# Nanobody designs against a Victivallis Hpt domain

An aspartate stood out on the helical face of the target, an Hpt domain-containing protein from Victivallis: the nanobody's CDR2 loop met it with both backbone and side-chain hydrogen bonds. All structures here were predicted, and every binding outcome was computed from them rather than measured.

Target sequence: MKEMIVAYIRDNMGLDEEFAGELIDDYRSTITEYIGKAHAAIEASDAAEMRRIGHTIKGFSANIGAEPVRVLGLKLQEAGEAGDVAAGSGLVEEIEGAISAL

Starting nanobody: EVQLQESGGGLVQAGGSLRLSCAASGSISINSILGWYRQAPGKQREVVAVILISGRLVYVDSVKGRFTISRDNAKNTVYLQMNSLKPEDTAVYYCNVKDMDTGDKGEWGKGTLVTVSS

Predicted starting complex, target first:
Amino acid sequence: MKEMIVAYIRDNMGLDEEFAGELIDDYRSTITEYIGKAHAAIEASDAAEMRRIGHTIKGFSANIGAEPVRVLGLKLQEAGEAGDVAAGSGLVEEIEGAISAL
Amino acid sequence: EVQLQESGGGLVQAGGSLRLSCAASGSISINSILGWYRQAPGKQREVVAVILISGRLVYVDSVKGRFTISRDNAKNTVYLQMNSLKPEDTAVYYCNVKDMDTGDKGEWGKGTLVTVSS
């Protein structure tokens, strides 16, 4: 995933590999913050907030080229739209695993 | 759709200072990456300094310690303070905004010319 993201950033944002590394670190920190918010939303059974968080994770991931995380963010958004808070915990764990490998 | 306007360029002697401004026509999202870029005659545009989403500042090595990027959210303005200018810094300077919420790939301003004489 990291190599694909680096190529995406270079090709679509015009930033060299050093700046791509800084952006990836920043992205990881940002998604980690939203993972915490997602855990809180799930604990509170707040499907609407889970939907908003899924949408945000999807958007950030699309814009950096992190396709696996974009797909998971979309699924989290869809689970929130369906009111399926129970599905959210597994999706959040998958997102955490994906960004930890960066 | 945010429009960008650079200003503050001019002719300055080596060792001098300039402050560039980049005014945005609308609100800049807090989830934006802000940057200054430059293009010297006959060369490709290169990154100079970037403000990441976290607020972390990143500089190209050739300007570290001499240039400072900053933003004023109340004024929707990004700045580049350029100190200890060298002839090699001569270029047209551009600002750019990448909105990570909308996916816009950056909006180039018209640029401002900086000429550093020996």

Numbering ran sequentially along each chain, not by an antibody scheme. The aspartate was target Asp26, held by binder Ile53 and Ser54. Nearby, binder Arg56 formed a salt bridge with target Glu22, and binder Val47, Val50 and Val58 covered target Phe19. From CDR3, Lys98 lay against target Met13, and Met100 against target Phe60 and Asn63. Each design was built on the template, meaning the best nanobody up to that point.

## Design 1

The variant with Ile53 to Leu, Arg56 to Lys and Met100 to Trp was predicted to bind about as well as the template. Leu53 kept the old contacts and added target Tyr27, while Lys56 preserved the salt bridge. Trp100 packed against target His55 and Gly59 instead of Phe60 and Asn63. The rearrangement brought no net gain and was not kept.

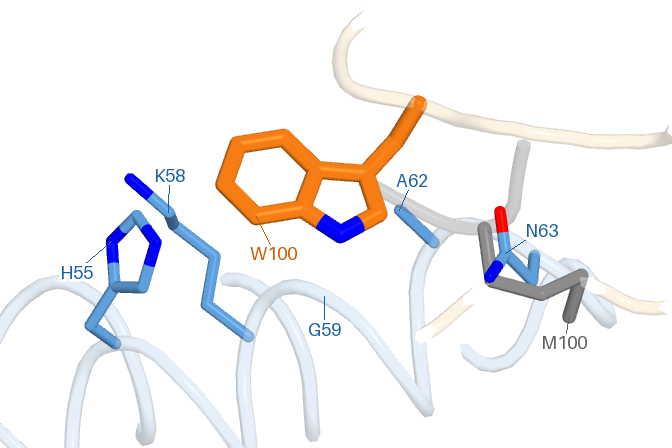
Met100 to Trp, with the old side chain gray, the new one orange, and target His55, Lys58, Gly59, Ala62 and Asn63 blue. Each close-up shows one of several predicted models, with close polar atoms joined by dashes; the text counts only contacts that most of the models share.

## Design 2

Following Leu52 to Arg and Ser54 to Tyr, predicted binding was severely impaired. Leu52 had rested on target Glu22 and Asp26, and Ser54 had hydrogen-bonded to that aspartate. The variant could not be placed reliably. Arginine might seem suited to acidic neighbours, but either larger side chain may have crowded this close fit.

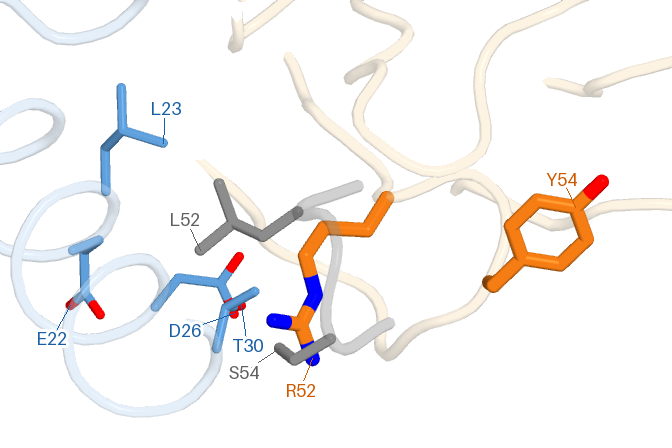
Leu52 to Arg and Ser54 to Tyr, with target Glu22, Leu23, Asp26 and Thr30.

## Design 3

Lys105 to Leu was computed to be roughly equivalent to the template, which stayed in place. Lys105 had only grazed target Asn12, and leucine found no lasting partner. Binder Lys98 also lost its packing against target Met13, at no evident cost.

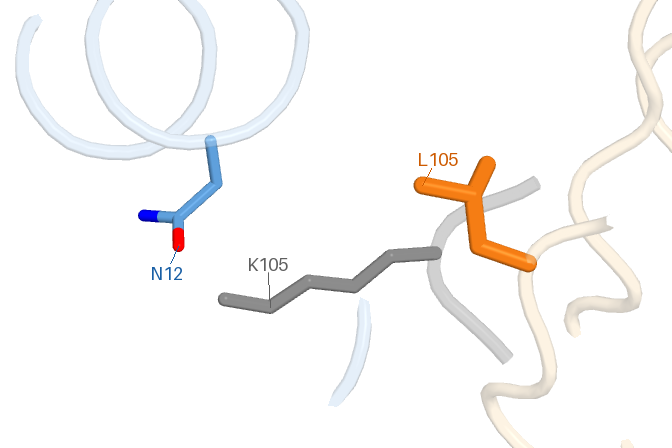
Lys105 to Leu beside target Asn12.

## Design 4

With Asn31 to Arg, Met100 to Ser and Lys105 to Arg in place, predicted binding stayed level. Arg31 retained target Phe60, reached Thr56 and made a backbone hydrogen bond to Asn63. Ser100 touched target Gly59 but gave up methionine's contacts, and Arg105 remained peripheral. Gains and losses may have cancelled, and the template was unchanged.

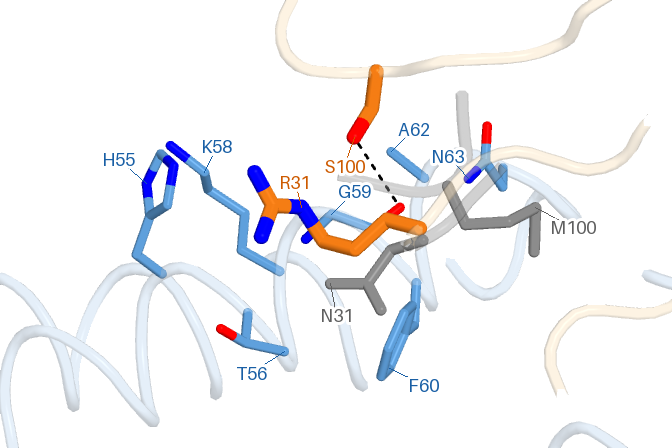
Met100 to Ser and Asn31 to Arg, with target residues including Thr56, Gly59, Phe60 and Asn63.

## Design 5

Ile33 to Ser with Arg56 to Met was a probable impairment in the model. Ile33 had brushed target Met13 and Leu23, while Arg56 had paired with target Glu22. Methionine cannot form that salt bridge, a plausible cost, but no dependable structure emerged and neither substitution was tested alone.

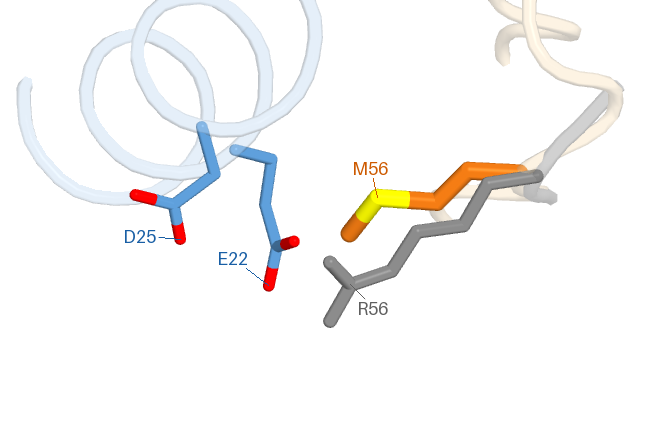
Arg56 to Met near target Glu22 and Asp25.

## Design 6

Engineered into the template, Leu52 to Pro loosened predicted binding. Leucine had packed against target Glu22 and Asp26, whereas the variant's placement was uncertain. Proline is shorter and restricts the backbone, so it may have both removed packing and distorted the loop holding target Asp26.

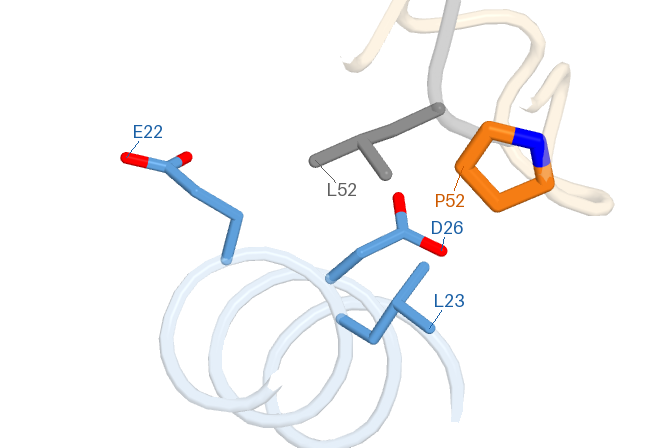
Leu52 to Pro, with target Glu22, Leu23 and Asp26.

## Design 7

The variant with Ile53 to Ser, Tyr59 to Phe and Lys105 to His was predicted to be the weaker binder. Its contacts could not be assigned with confidence. Tyr59 and Lys105 had been marginal, while Ile53 had leaned on target Phe60, so lost hydrophobic packing was a likely, though unproven, cause. The starting nanobody remained the template.

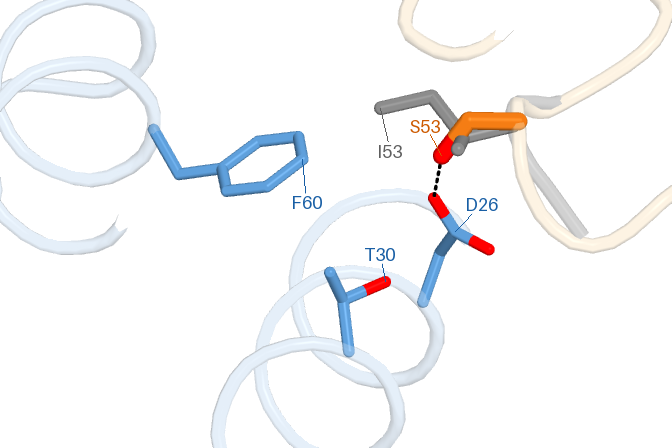
Ile53 to Ser, with target Asp26, Thr30 and Phe60.

## Design 8

Following Leu34 to Ala, Ile53 to Leu and Met100 to Gly, the complex showed greatly improved predicted binding, and the nanobody shifted on the target. Leu53 kept its hold on target Asp26 and Phe60 while adding Tyr27 and Asn63. Gly100 only skimmed the surface, and binder position 34 made no steady contact before or after. Binder Ile33 now packed against target Met13 and Asn63, with a backbone hydrogen bond to the latter. Some packing on target Glu22 was lost, but binder Asp61 no longer sat near the like-charged target Glu18.

Leu53 had brought no net gain in Design 1 alongside a bulky Trp100, so the smaller side chains here may have let the nanobody settle differently. No single substitution could be credited, and all three entered the template.

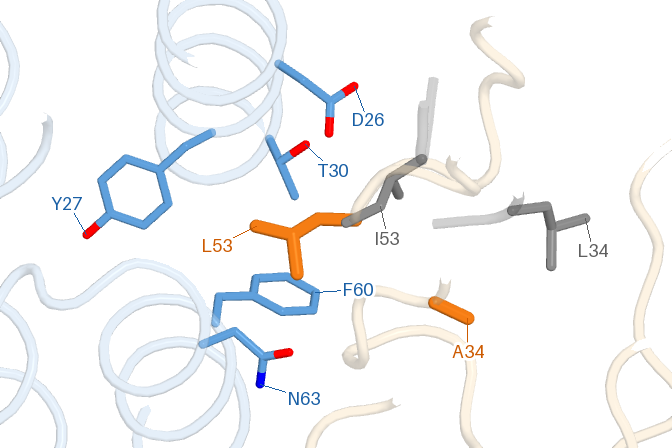
Ile53 to Leu and Leu34 to Ala, with target Asp26, Tyr27, Thr30, Phe60 and Asn63.

## Design 9

Asn31 to Ala, Lys98 to Gly and Lys105 to Leu together gave weaker computed binding than the new template. Lys98 had hydrogen-bonded to target Tyr8 and lain along Tyr8, Met13 and Asn63, whereas glycine scarcely reached Asn63. Ala31 still met target Phe60, and Leu105 traded target Asn12 for Met13. Removing Lys98 was the most visible loss, though the other substitutions may have contributed.

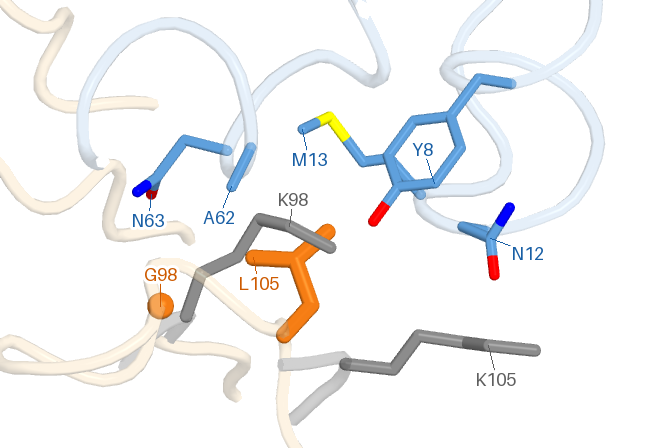
Lys98 to Gly and Lys105 to Leu, with target Tyr8, Asn12, Met13, Ala62 and Asn63.

## Design 10

With Thr102 to Tyr and Lys105 to Leu in place, predicted binding fell. Thr102 had lightly touched target Ala62, and Lys105 had packed against target Asn12, but neither replacement held a contact. The backbone hydrogen bond to target Asn63 passed from binder Ile33 to Gly100, suggesting that the loops had been disturbed.

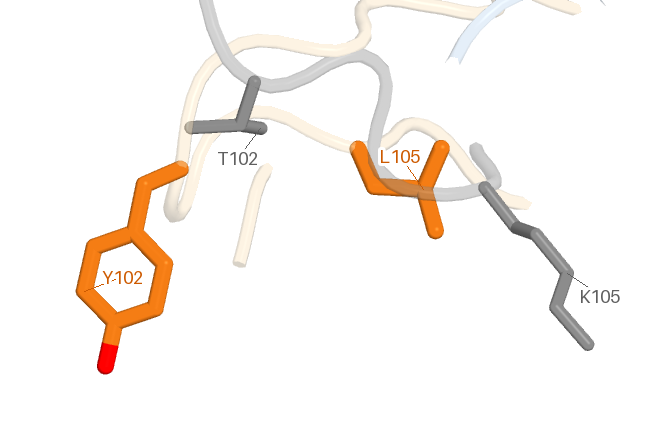
Lys105 to Leu and Thr102 to Tyr, with no target residue close enough to draw.

## Design 11

Tyr59 to Ser with Gly103 to Phe was modelled as a probable impairment. Ser59, like the tyrosine, just grazed target Phe19. Gly103 had skirted target Tyr8, Ala62 and Asn63, but phenylalanine engaged nothing steadily, and binder Ile33 again ceded its backbone hydrogen bond to Gly100. CDR3 may have needed glycine's small size or flexibility here.

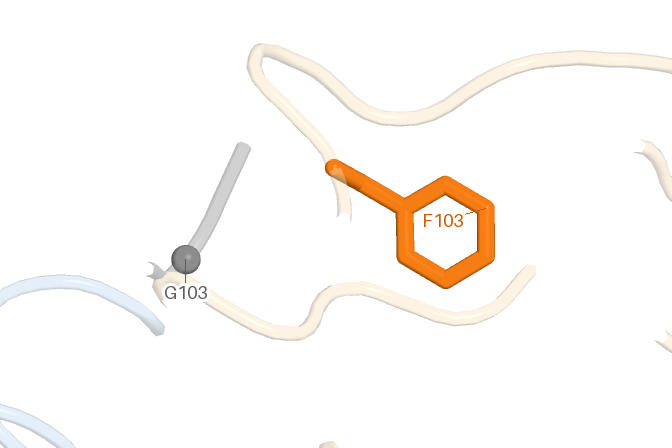
Gly103 to Phe, with no target residue within drawing range.

## Design 12

Introduced alone, Val58 to Leu tightened predicted binding and was carried forward. Valine had packed only against target Phe19, while the longer leucine also reached Glu22, probably covering the nonpolar part of that side chain. Elsewhere, binder Lys98 gained a hydrogen bond to target Asn12 and lost its packing against target Tyr8.

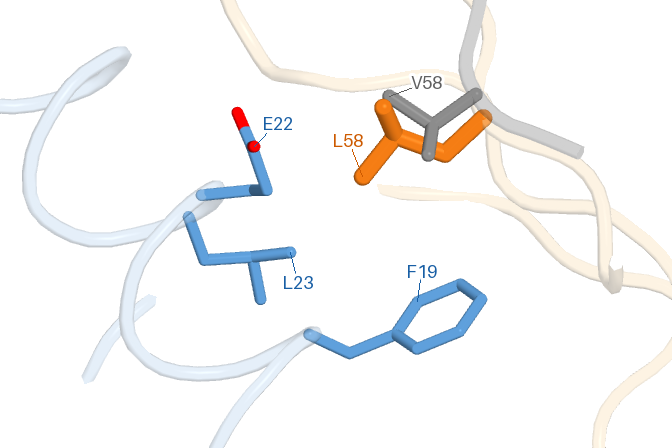
Val58 to Leu, with target Phe19, Glu22 and Leu23.

## Design 13

The variant with Ser32 to Thr, Val50 to Tyr and Leu52 to Arg was predicted to be a far weaker binder. Ser32 had hardly met target Asn63, but Val50 had sat on target Leu15 and Phe19, and Leu52 on target Leu23 and Asp26. No trustworthy arrangement was found for the variant. Arg52, shared with Design 2, was again suspect, although tyrosine could also have overfilled the hydrophobic patch.

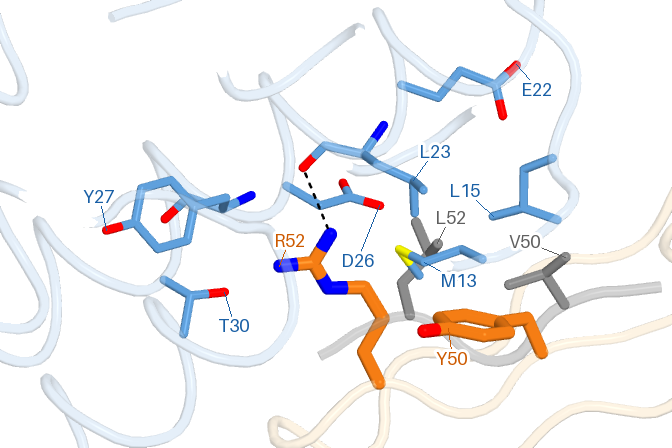
Leu52 to Arg and Val50 to Tyr, with target residues including Leu15, Glu22, Leu23 and Asp26.

## Design 14

Following Ile30 to Asn and Leu57 to Thr, modelled binding improved, and both substitutions joined the template. Each replaced a hydrophobic side chain with a polar one. Neither position steadily touched the target before or after, so the contacts did not explain the gain.

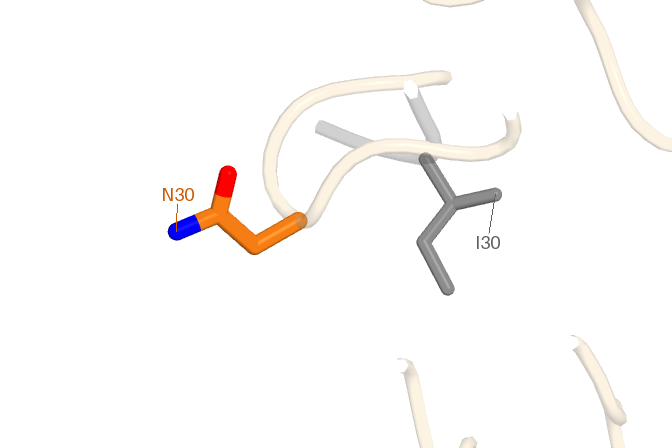
Ile30 to Asn, with no target residue near enough to show.

## Design 15

Lys98 to Phe with Lys105 to Glu was computed to bind far more weakly than the template. Phe98 kept the packing against target Met13 but lost Asn63 and the hydrogen bonds to Tyr8 and Asn12. Glu105 let go of target Asn12. Hydrogen bonds from binder Ile33 and Asp99 to target Asn63, and from binder Asp101 to target His55, also disappeared. New backbone bonds elsewhere apparently could not replace this polar network.

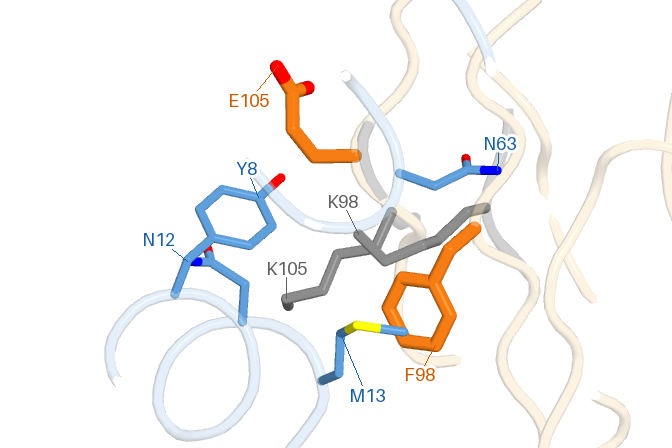
Lys98 to Phe and Lys105 to Glu, with target Tyr8, Asn12, Met13 and Asn63.

## Design 16

With Lys105 to Leu alone in place, predicted binding fell. Both side chains packed against target Asn12, so the contacts offered no clear cause. The same substitution had been neutral in Design 3, when the lysine hardly reached the target. Once in closer contact, a charged tip may have suited the asparagine's amide better than a hydrocarbon did.

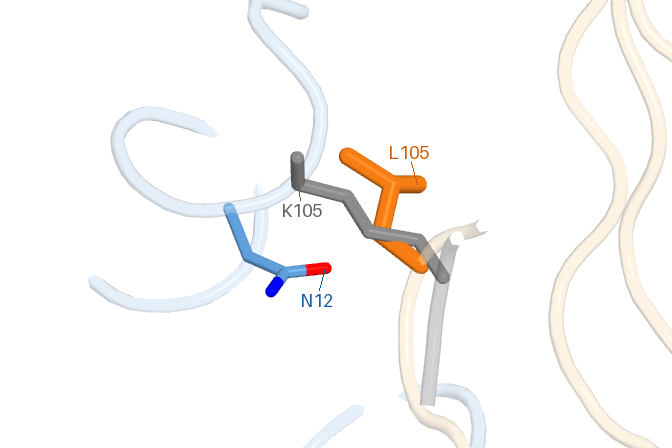
Lys105 to Leu next to target Asn12.

## Design 17

Asn31 to Lys, Ile33 to Val and Thr102 to Gly amounted to a probable impairment in the prediction. Lys31 still met target Phe60, and Gly102 stayed marginal. Val33 kept the backbone hydrogen bond to target Asn63 but packed against Met13 and Leu23 instead of Met13 and Asn63. Binder Lys98 and Asp99 lost their hydrogen bonds to target Asn12 and Asn63, respectively, which may have accounted for the decline.

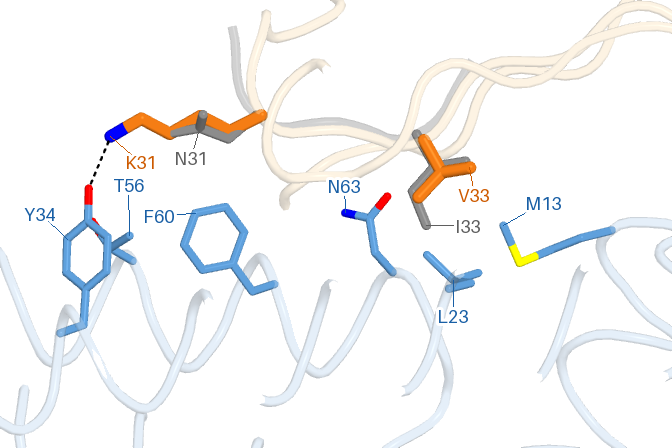
Ile33 to Val and Asn31 to Lys, with target residues including Met13, Leu23, Phe60 and Asn63.

## The resulting nanobody

Design 14 was the best overall, with a confidently modelled interface and far better predicted binding than the start. It carried Ile30 to Asn, Leu34 to Ala, Ile53 to Leu, Leu57 to Thr, Val58 to Leu and Met100 to Gly.

Final sequence: EVQLQESGGGLVQAGGSLRLSCAASGSISNNSIAGWYRQAPGKQREVVAVILLSGRTLYVDSVKGRFTISRDNAKNTVYLQMNSLKPEDTAVYYCNVKDGDTGDKGEWGKGTLVTVSS

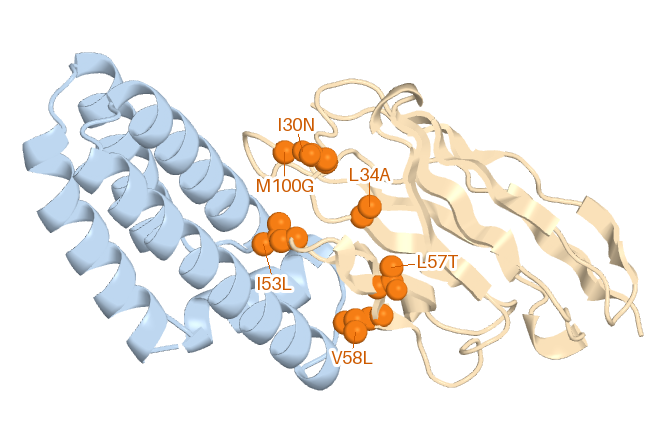
The whole final complex, with the target pale blue, the binder pale orange and the side chains that differ from the start as orange spheres.

## What the target wanted from a binder

In CDR2, the predictions favored aliphatic side chains of moderate size: Val50 on target Leu15 and Phe19, Leu52 on target Leu23 and Asp26, Leu53 on target Tyr27 and Phe60, and Leu58 across target Phe19 and Glu22. Only Leu58 was shown to help on its own. This packing surrounded the hydrogen bonds from binder Leu53 and Ser54 to target Asp26, with a positive charge at binder position 56 facing target Glu22.

In CDR3, they favored polar partners and little bulk: Lys98 bonding to target Tyr8 and Asn12, Lys105 against that same asparagine, and glycines at binder positions 100 and 103. Binder Ile33 and Asp99 held target Asn63 through backbone hydrogen bonds, while framework Tyr37 and Val47 covered target Leu15.

The predictions disfavored proline at binder position 52 and, once CDR3 was engaged, leucine at 105. On evidence from combined substitutions only, they also argued against arginine at 52, large aromatics at 50, 54 or 103, serine at 53, a smaller residue at 33, and removing the charge at 56 or 98.